Engineer: We start with a nanobody against a eukaryotic dynein light chain.

Target: MSEDMQQEAVEVAQEAMDKYNIEKEIAHHIKKEFDARKGATWHCIVGRNFGSFVTHETKHFIYFYLGHCAILLFKTQ

Starting design: QVQLVESGGGLVQAGGSLRLSCAASGFTSPILLTAWYRQAPGKEREWVAAITTRKGFTKYADSVKGRFTISRDNAKNTVYLQMNSLKPEDTAVYYCYVFSGEQYWGQGTQVTVSA

Computed backbone of the complex, before any changes:
């Protein structure tokens, strides 16, 4: 993921966590923003403790902690 | 060689203050955010505070809001946690977390608050 896109992911995630408290709503906001800005199809998972195994487009995957949440964001297709 | 060096921990009486530092070096990608987490014995690691690098947005856990302040010195690539009005429940190992495309954790610094 490019440096500009990584910065955008962090900022969109911060905006989502400022607006929403429920993990599902945070994930929905991030996914919708990235679909709108970068084209479909993005997927987002927000939670505290989860395992994941996903297939994604090359260089379209990011995973980081922000506050009490872990945020996984990636693109398919 | 990415390095995160935490310092400033120690023993302090309840009501006292400490300032933690997290000095970052060796990063080849931009640091996007820095955070402090803490872990008391027998408990899960919990988030304390975060700061974003570009815009400097800060956020705090409810348990420390109003007592702790996170700040960043861009020139030194160092993040600080000013801890005031310390309570025995603040006793923990404090870890620096840095995200720069990959995740990095410091080794931890012990903070002990006596009654």
């Amino acid at each position: 993921m490019s440096e500009d896109m990584q910065q955008e992911a962090v900022e969109v995630a911060q905006e989502a966590m400022d607006k929403y408290n429920i993990e599902k709503e945070i994930a929905h906001h991030i996914k919708k923003e990235f679909d709108a800005r970068k084209g479909a199809t993005w997927h987002c998972i927000v939670g505290r403790n989860f395992g994941s195994f996903v297939t994604h487009e090359t260089k379209h995957f990011i995973y980081f902690y922000l506050g009490h949440c872990a945020i996984l964001l990636f693109k398919t297709q | 060689q990415v390095q995160l060096v935490e310092s400033g921990g120690g023993l302090v009486q309840a009501g006292g203050s400490l300032r933690l530092s997290c000095a970052a070096s060796g990063f080849t990608s931009p640091i996007l955010l820095t955070a402090w987490y803490r872990q008391a014995p027998g408990k899960e690691r919990e988030w304390v505070a975060a700061i974003t690098t570009r815009k400097g947005f800060t956020k705090y856990a409810d348990s420390v809001k109003g007592r702790f302040t996170i700040s960043r010195d861009n020139a030194k690539n160092t993040v600080y946690l000013q801890m005031n009005s310390l309570k025995p429940e603040d006793t923990a190992v404090y870890y620096c977390y840095v995200f720069s495309g990959e995740q990095y954790w410091g080794q931890g610094t012990q903070v002990t608050v006596s009654a």

How does it sit?

Analyst: Every structure and binding outcome here is computed, not measured. Numbering runs sequentially along each chain, without an antibody scheme. The binder's CDR1 and CDR2 lie along a target helix, from Glu3 to Asp18. Binder Phe99 in CDR3 covers target Val10, Ile62 and Phe64, while binder Tyr37, Tyr97 and Trp105 gather around Tyr65 on a target strand. This design is our first reference.

Engineer: Do Leu32Lys and Leu33Ile in CDR1 tend to improve or spoil binding?

Analyst: They improve predicted binding and become the reference. Leu32 only packs against the target helix, whereas Lys32 adds a salt bridge to Glu3 and a hydrogen bond to Gln6. Ile33 extends the old contact with target Leu66 to Val10 and Phe64. Both plausibly help, matching charge to an acid and branched hydrocarbon to a greasy patch.

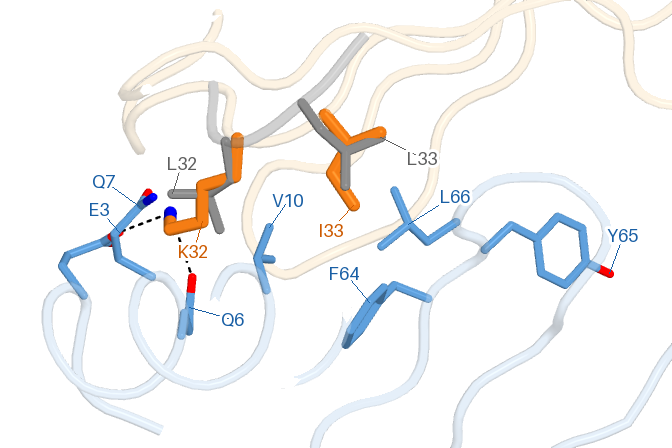
Leu32Lys and Leu33Ile near target Glu3, Gln6, Val10 and Phe64, with old side chains gray, new ones orange and target residues blue. Dashes in these pictures mark polar contacts in a single prediction; the text goes by what most predictions agree on, which may be fewer bonds.

Engineer: In the model, do Ser29Arg and Ile33Arg tighten or loosen the complex?

Analyst: They loosen it drastically, leaving no reliable pose. In the reference, Ser29 hydrogen-bonds to target Glu3 and Ile33 sits among hydrophobic side chains. Burying a charge at 33 is a likely problem, though there are no trustworthy new contacts to inspect.

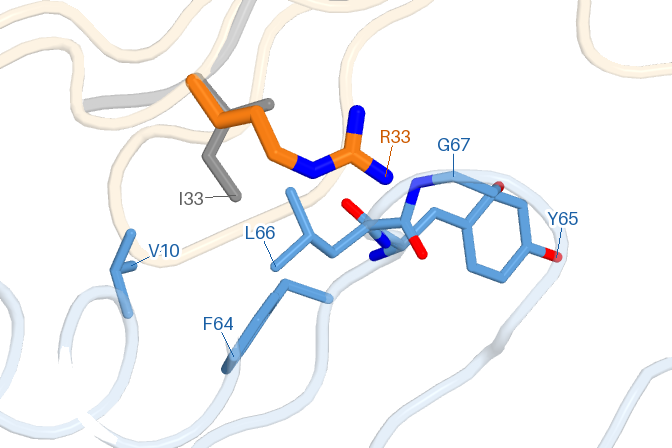
Ile33Arg laid onto the reference pose, beside target Val10, Phe64 and Leu66.

Engineer: How do Lys32Arg and Phe99Glu change binding?

Analyst: They erode predicted binding severely. Arg32 lacks lysine's salt bridge to target Glu3. Glu99 touches only target Phe64, giving up Val10 and Ile62, and a carboxylate probably suits that nonpolar surface poorly.

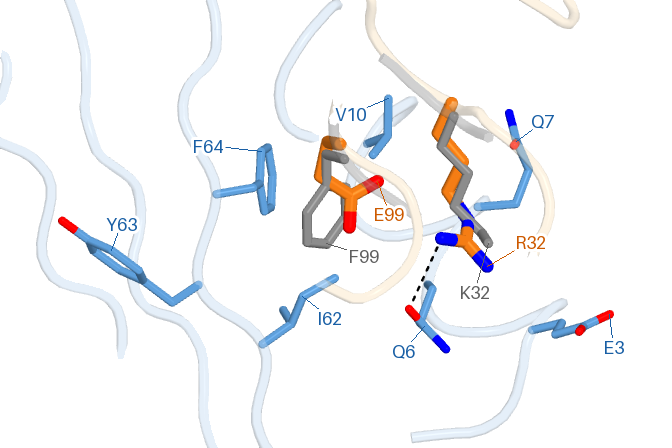
Lys32Arg and Phe99Glu with target Glu3, Val10, Ile62 and Phe64.

Engineer: Do Lys59Leu in CDR2 and Gly101Ser in CDR3 improve or spoil things?

Analyst: They improve the prediction and are carried forward. Lys59, initially paired with target Asp18, has no stable partner in the reference; Leu59 reaches target Leu66. Where Gly101 only grazes target Gln6, serine hydrogen-bonds to both Gln6 and Glu3, although binder Lys32 loses its own bond to Gln6.

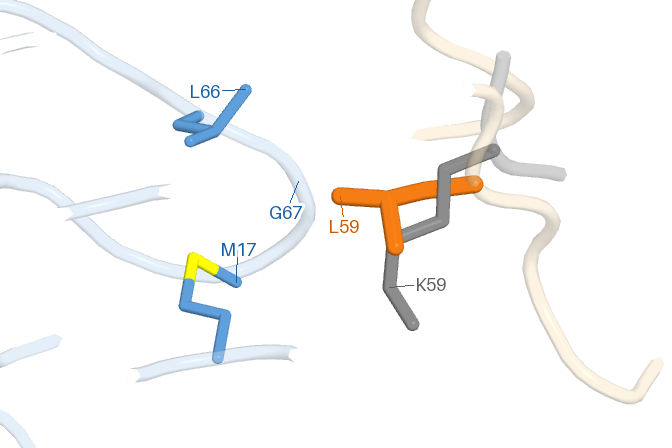
Lys59Leu near target Met17, Leu66 and Gly67.

Engineer: Do Ser29Phe, Lys32His and Tyr97Arg tighten or loosen the complex?

Analyst: They loosen the modelled complex greatly. Phe29 and His32 forfeit the hydrogen bond and salt bridge to target Glu3. Arg97 still lies against target Tyr65 but loses tyrosine's bond to its backbone, and binder Tyr37 loses its contacts too. Both helix and strand are affected, so blame is hard to assign.

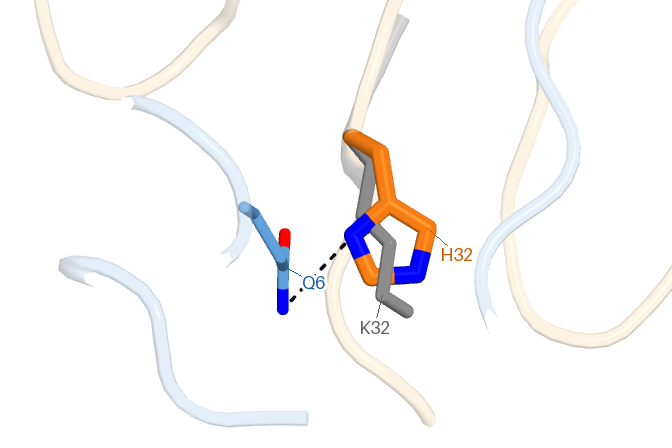
Lys32His beside target Gln6, with the old binder laid onto the new pose.

Engineer: What do Arg54Ile and Phe57Leu in CDR2 do to binding?

Analyst: They erode it in the prediction. Ile54 keeps contact with target Gln7 but cannot replace arginine's salt bridge to Glu11. Phe57 rests on target Gln14 and Asp18, while the smaller leucine hardly reaches Gln14. Binder Thr52 also loses its hydrogen bond to Gln14.

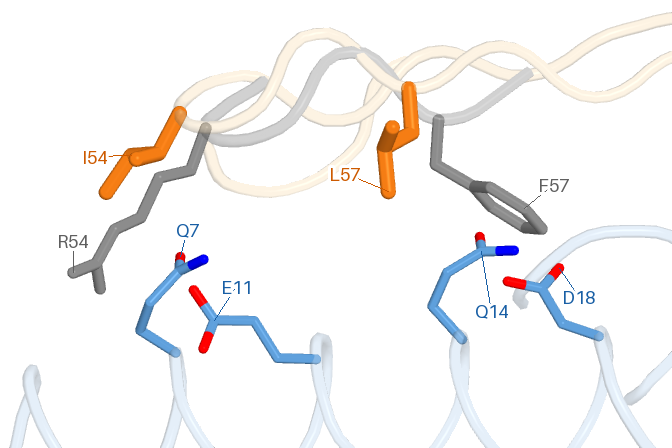
Arg54Ile and Phe57Leu along target Gln7, Glu11, Gln14 and Asp18.

Engineer: Would Lys32Arg, Phe57Leu and Phe99Leu improve or spoil binding?

Analyst: They spoil predicted binding badly. Arg32 hydrogen-bonds to the target helix, yet again makes no salt bridge with Glu3, so equal charge does not guarantee equal contacts. Leu57 misses target Asp18, and Leu99 misses Val10 and Ile62, suggesting that hydrophobicity without the ring's reach is insufficient.

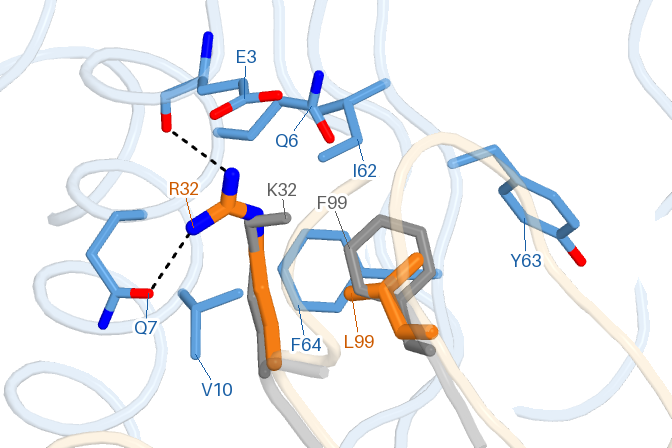
Lys32Arg and Phe99Leu with target Glu3, Gln7, Val10 and Phe64.

Engineer: Is the complex tighter or looser with Ser29Thr and Gln103Gly?

Analyst: Looser, in the model. Threonine retains a hydroxyl but not serine's hydrogen bond to target Glu3. Gly103 removes a CDR3 side chain that only brushes the target strand. The lost bond may matter, as may glycine's added flexibility.

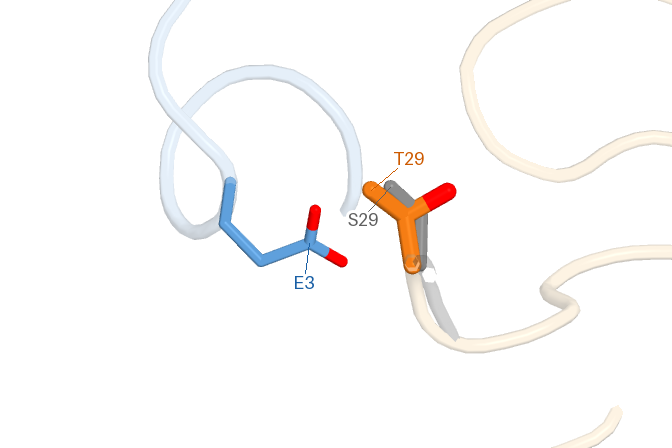
Ser29Thr beside target Glu3.

Engineer: How does binding respond to Lys55Gly, Ser101Arg and Gln103Asp?

Analyst: It is predicted to erode sharply. Arg101 trades serine's hydrogen bonds for a salt bridge to target Glu3 and a bond to the Met1 backbone. Positions 55 and 103 have little contact before or after. Binder Thr52 loses its bond to target Gln14, but the contacts don't explain so large a drop.

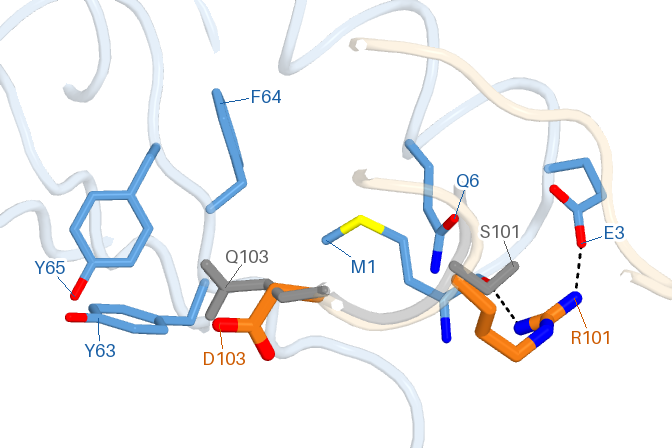
Ser101Arg and Gln103Asp near target Met1, Glu3, Tyr63 and Tyr65.

Engineer: Do Pro30Ile, Thr52Leu and Phe57Lys tend to improve or spoil binding?

Analyst: They improve it in the prediction, making a new reference. Ile30 packs against target Glu3, which proline only skims. Leu52 replaces a hydrogen bond to target Gln14 with packing. Lys57 keeps the contact with Gln14 and adds a salt bridge to Asp18, a natural fit for this acidic helix. The set wins despite binder Leu59 leaving target Leu66 and binder Ser101 losing its bond to Glu3.

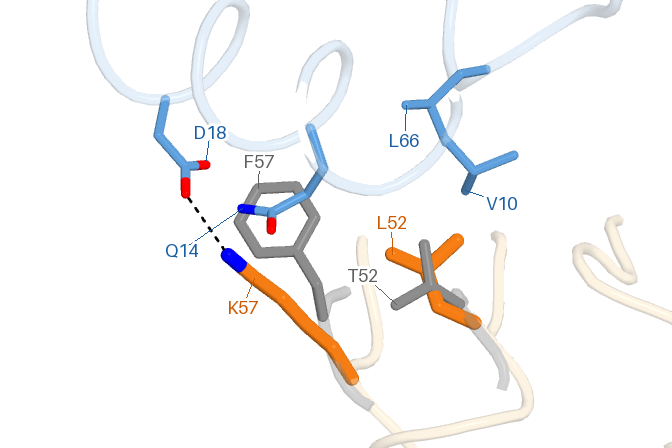
Thr52Leu and Phe57Lys near target Val10, Gln14, Asp18 and Leu66.

Engineer: Do Leu52Ile and Tyr97Asp tighten or loosen the modelled complex?

Analyst: They loosen it. Ile52 adds target Val10 and Leu66 to its Gln14 contact, but short, charged Asp97 scarcely reaches target Tyr65 and loses the backbone bond. Binder Tyr37 lets go as well. The losses along the strand probably outweigh the added packing.

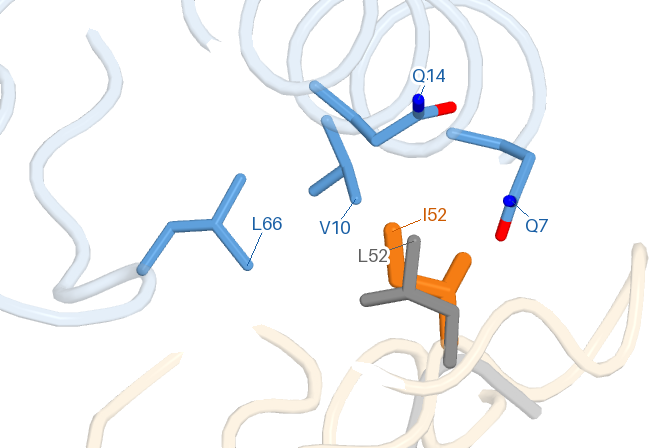
Leu52Ile among target Gln7, Val10, Gln14 and Leu66.

Engineer: What is the effect of Leu52Ala and Phe99Trp?

Analyst: They erode computed binding. Alanine gives up the packing on target Gln14. Trp99 keeps target Ile62 and Phe64 and gains Gln6 and a bond to the Tyr63 backbone, but loses Val10. Binder Gln103 also comes off the strand, perhaps displaced by the larger ring.

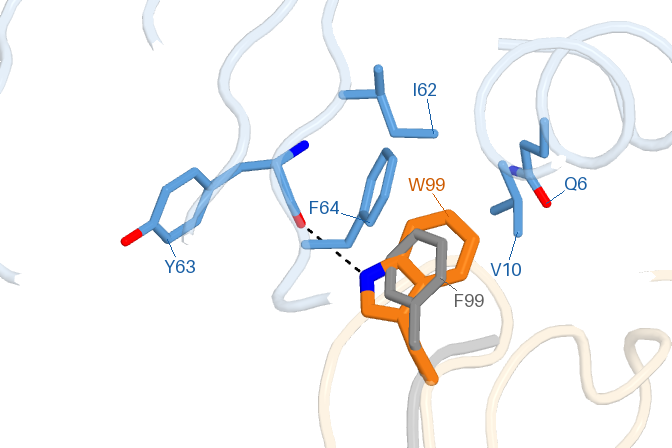
Phe99Trp with target Gln6, Val10, Ile62, Tyr63 and Phe64.

Engineer: Do Phe99Glu and Gln103Glu improve or spoil binding?

Analyst: They spoil the prediction so much that no dependable pose emerges. In the reference, Phe99 covers the target's hydrophobic patch and Gln103 rests on Tyr63 and Phe64. Two acids there would presumably be costly to strip of water.

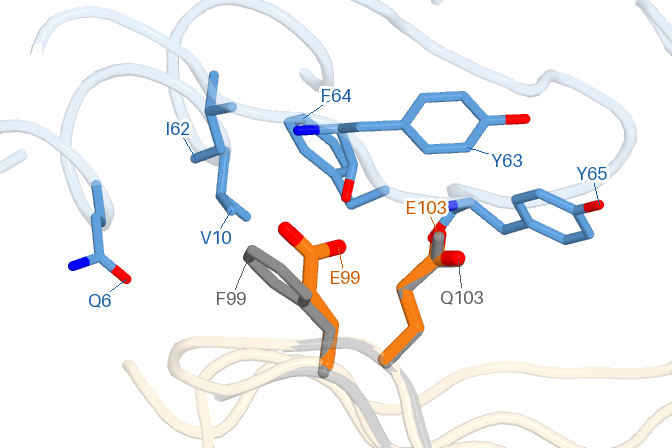
Phe99Glu and Gln103Glu laid onto the reference pose, near target Val10, Ile62, Tyr63 and Phe64.

Engineer: Do Arg54His and Ser101Gly tighten or loosen the complex?

Analyst: Neither; modelled binding is about the same, and the reference stays. His54 still lies on target Gln7 without the Glu11 salt bridge, and Gly101 drops the hydrogen bond to Gln6. Both polar contacts appear dispensable here, perhaps because water competes for them.

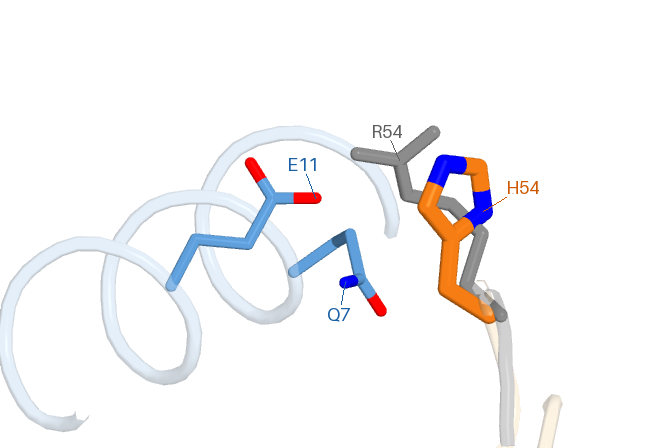
Arg54His beside target Gln7 and Glu11.

Engineer: How do Arg54Gly and Tyr97Leu change binding?

Analyst: They erode it, by prediction. Gly54 loses the salt bridge to target Glu11 and most contact with Gln7. Leu97 still packs on target Tyr65 but has no hydroxyl to offer its backbone, and binder Tyr37 again loses its packing there.

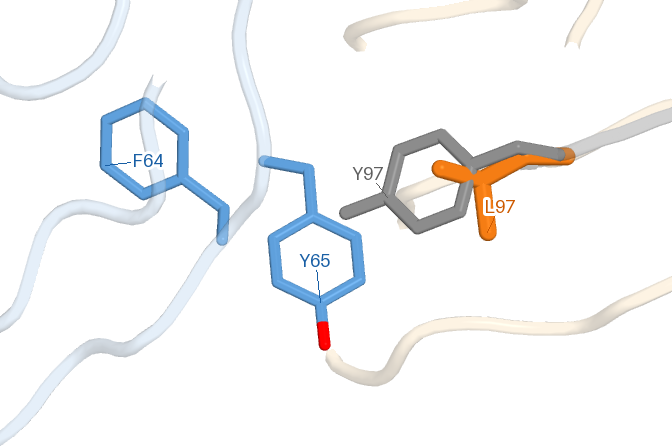
Tyr97Leu beside target Phe64 and Tyr65.

Engineer: Are Tyr97Asn and Ser100Tyr likely to improve or spoil binding?

Analyst: They are predicted to spoil it heavily. Asn97 loses the backbone bond and nearly all packing with target Tyr65, while position 100 only brushes target Gln6 either way. Every replacement of Tyr97 also takes binder Tyr37 off Tyr65, suggesting that the two binder rings support each other.

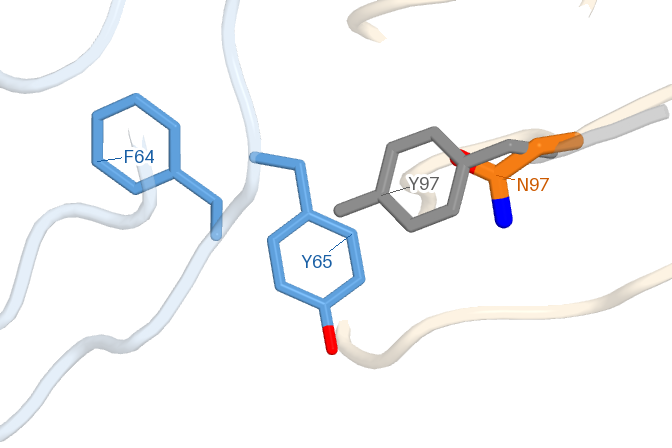
Tyr97Asn beside target Phe64 and Tyr65.

Engineer: Do Ile30Glu and Phe99Leu tighten or loosen the complex?

Analyst: They loosen it in the model. Where isoleucine packs on target Glu3, Glu30 brings one negative charge close to another, which should repel. Leu99 once more holds target Phe64 alone, without Val10 or Ile62.

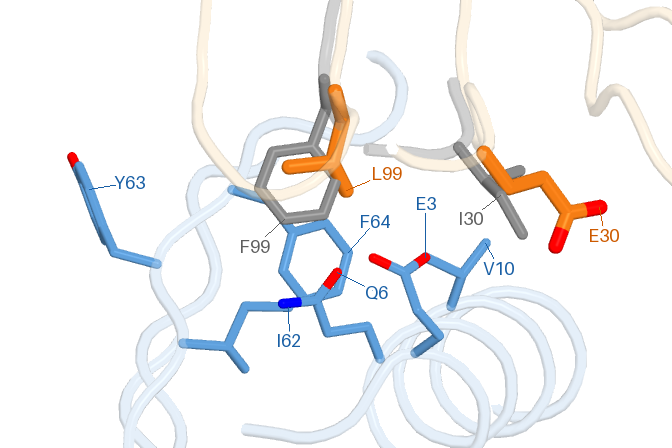
Phe99Leu and Ile30Glu with target Glu3, Val10, Ile62 and Phe64.

Engineer: What do Phe99Tyr and Ser101Gly do to binding?

Analyst: They leave predicted binding roughly as is, so the reference holds. Tyrosine preserves phenylalanine's contacts with target Val10, Ile62 and Phe64, consistent with ring shape being what matters. Losing serine's bond to target Gln6 again appears tolerable.

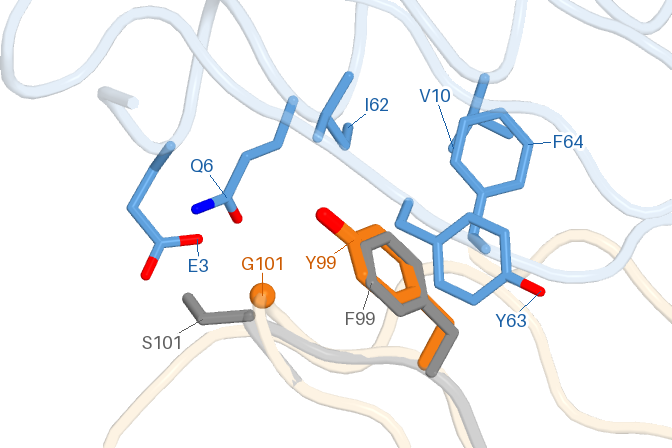
Phe99Tyr and Ser101Gly near target Gln6, Val10, Ile62 and Phe64.

Engineer: Do Leu52Phe, Phe99Ile and Gln103Leu improve or spoil binding?

Analyst: They spoil predicted binding considerably. Phe52 gains target Val10 and Leu66, but Ile99 loses Ile62 and Leu103 loses Tyr63. Binder Ile30, Ile33 and Tyr37 each shed a contact too, hinting that the fit shifts across the interface.

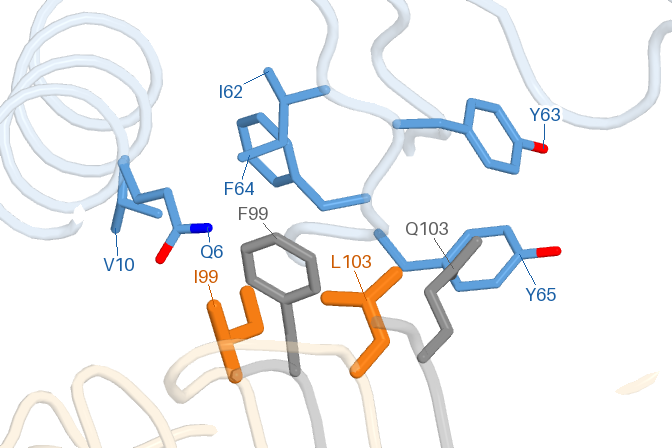
Phe99Ile and Gln103Leu near target Val10, Ile62, Tyr63 and Phe64.

Engineer: Which design comes out best, and what does this target want?

Analyst: The reference carrying Pro30Ile, Leu32Lys, Leu33Ile, Thr52Leu, Phe57Lys, Lys59Leu and Gly101Ser. It is predicted to bind far better than the start, with a confidently modelled interface.

Final design: QVQLVESGGGLVQAGGSLRLSCAASGFTSIIKITAWYRQAPGKEREWVAAILTRKGKTLYADSVKGRFTISRDNAKNTVYLQMNSLKPEDTAVYYCYVFSSEQYWGQGTQVTVSA

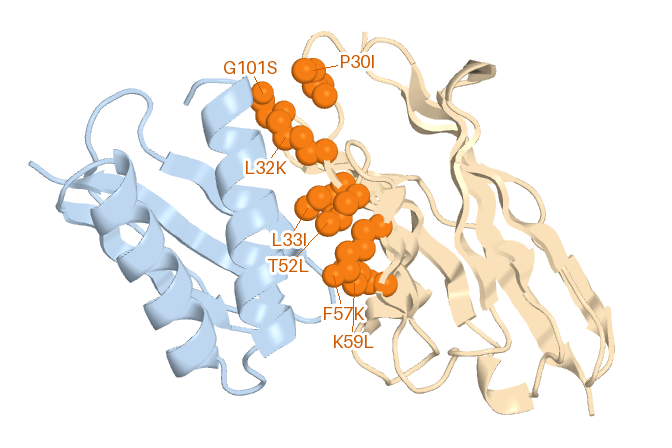
The whole final complex, with the target pale blue, the binder pale orange and side chains that differ from the start as orange spheres.

Analyst: Because the edits come in groups, individual credit remains an inference. The predictions favor a hydrophobic centre, with isoleucine at binder position 33 and phenylalanine or tyrosine at 99 covering target Val10, Ile62, Phe64 and Leu66. They favor Tyr97, alongside binder Tyr37 and Trp105, to hold target Tyr65 through packing and a backbone hydrogen bond.

Along the target helix, they favor lysines at binder positions 32 and 57, facing Glu3 and Asp18, with Ser29 and Ile30 against Glu3 and Leu52 against Gln14. Binder position 54 tolerates histidine, and 101 glycine. They disfavor charges in the hydrophobic centre, an acid beside target Glu3, replacing Lys32 or Tyr97, and aliphatic side chains at 99.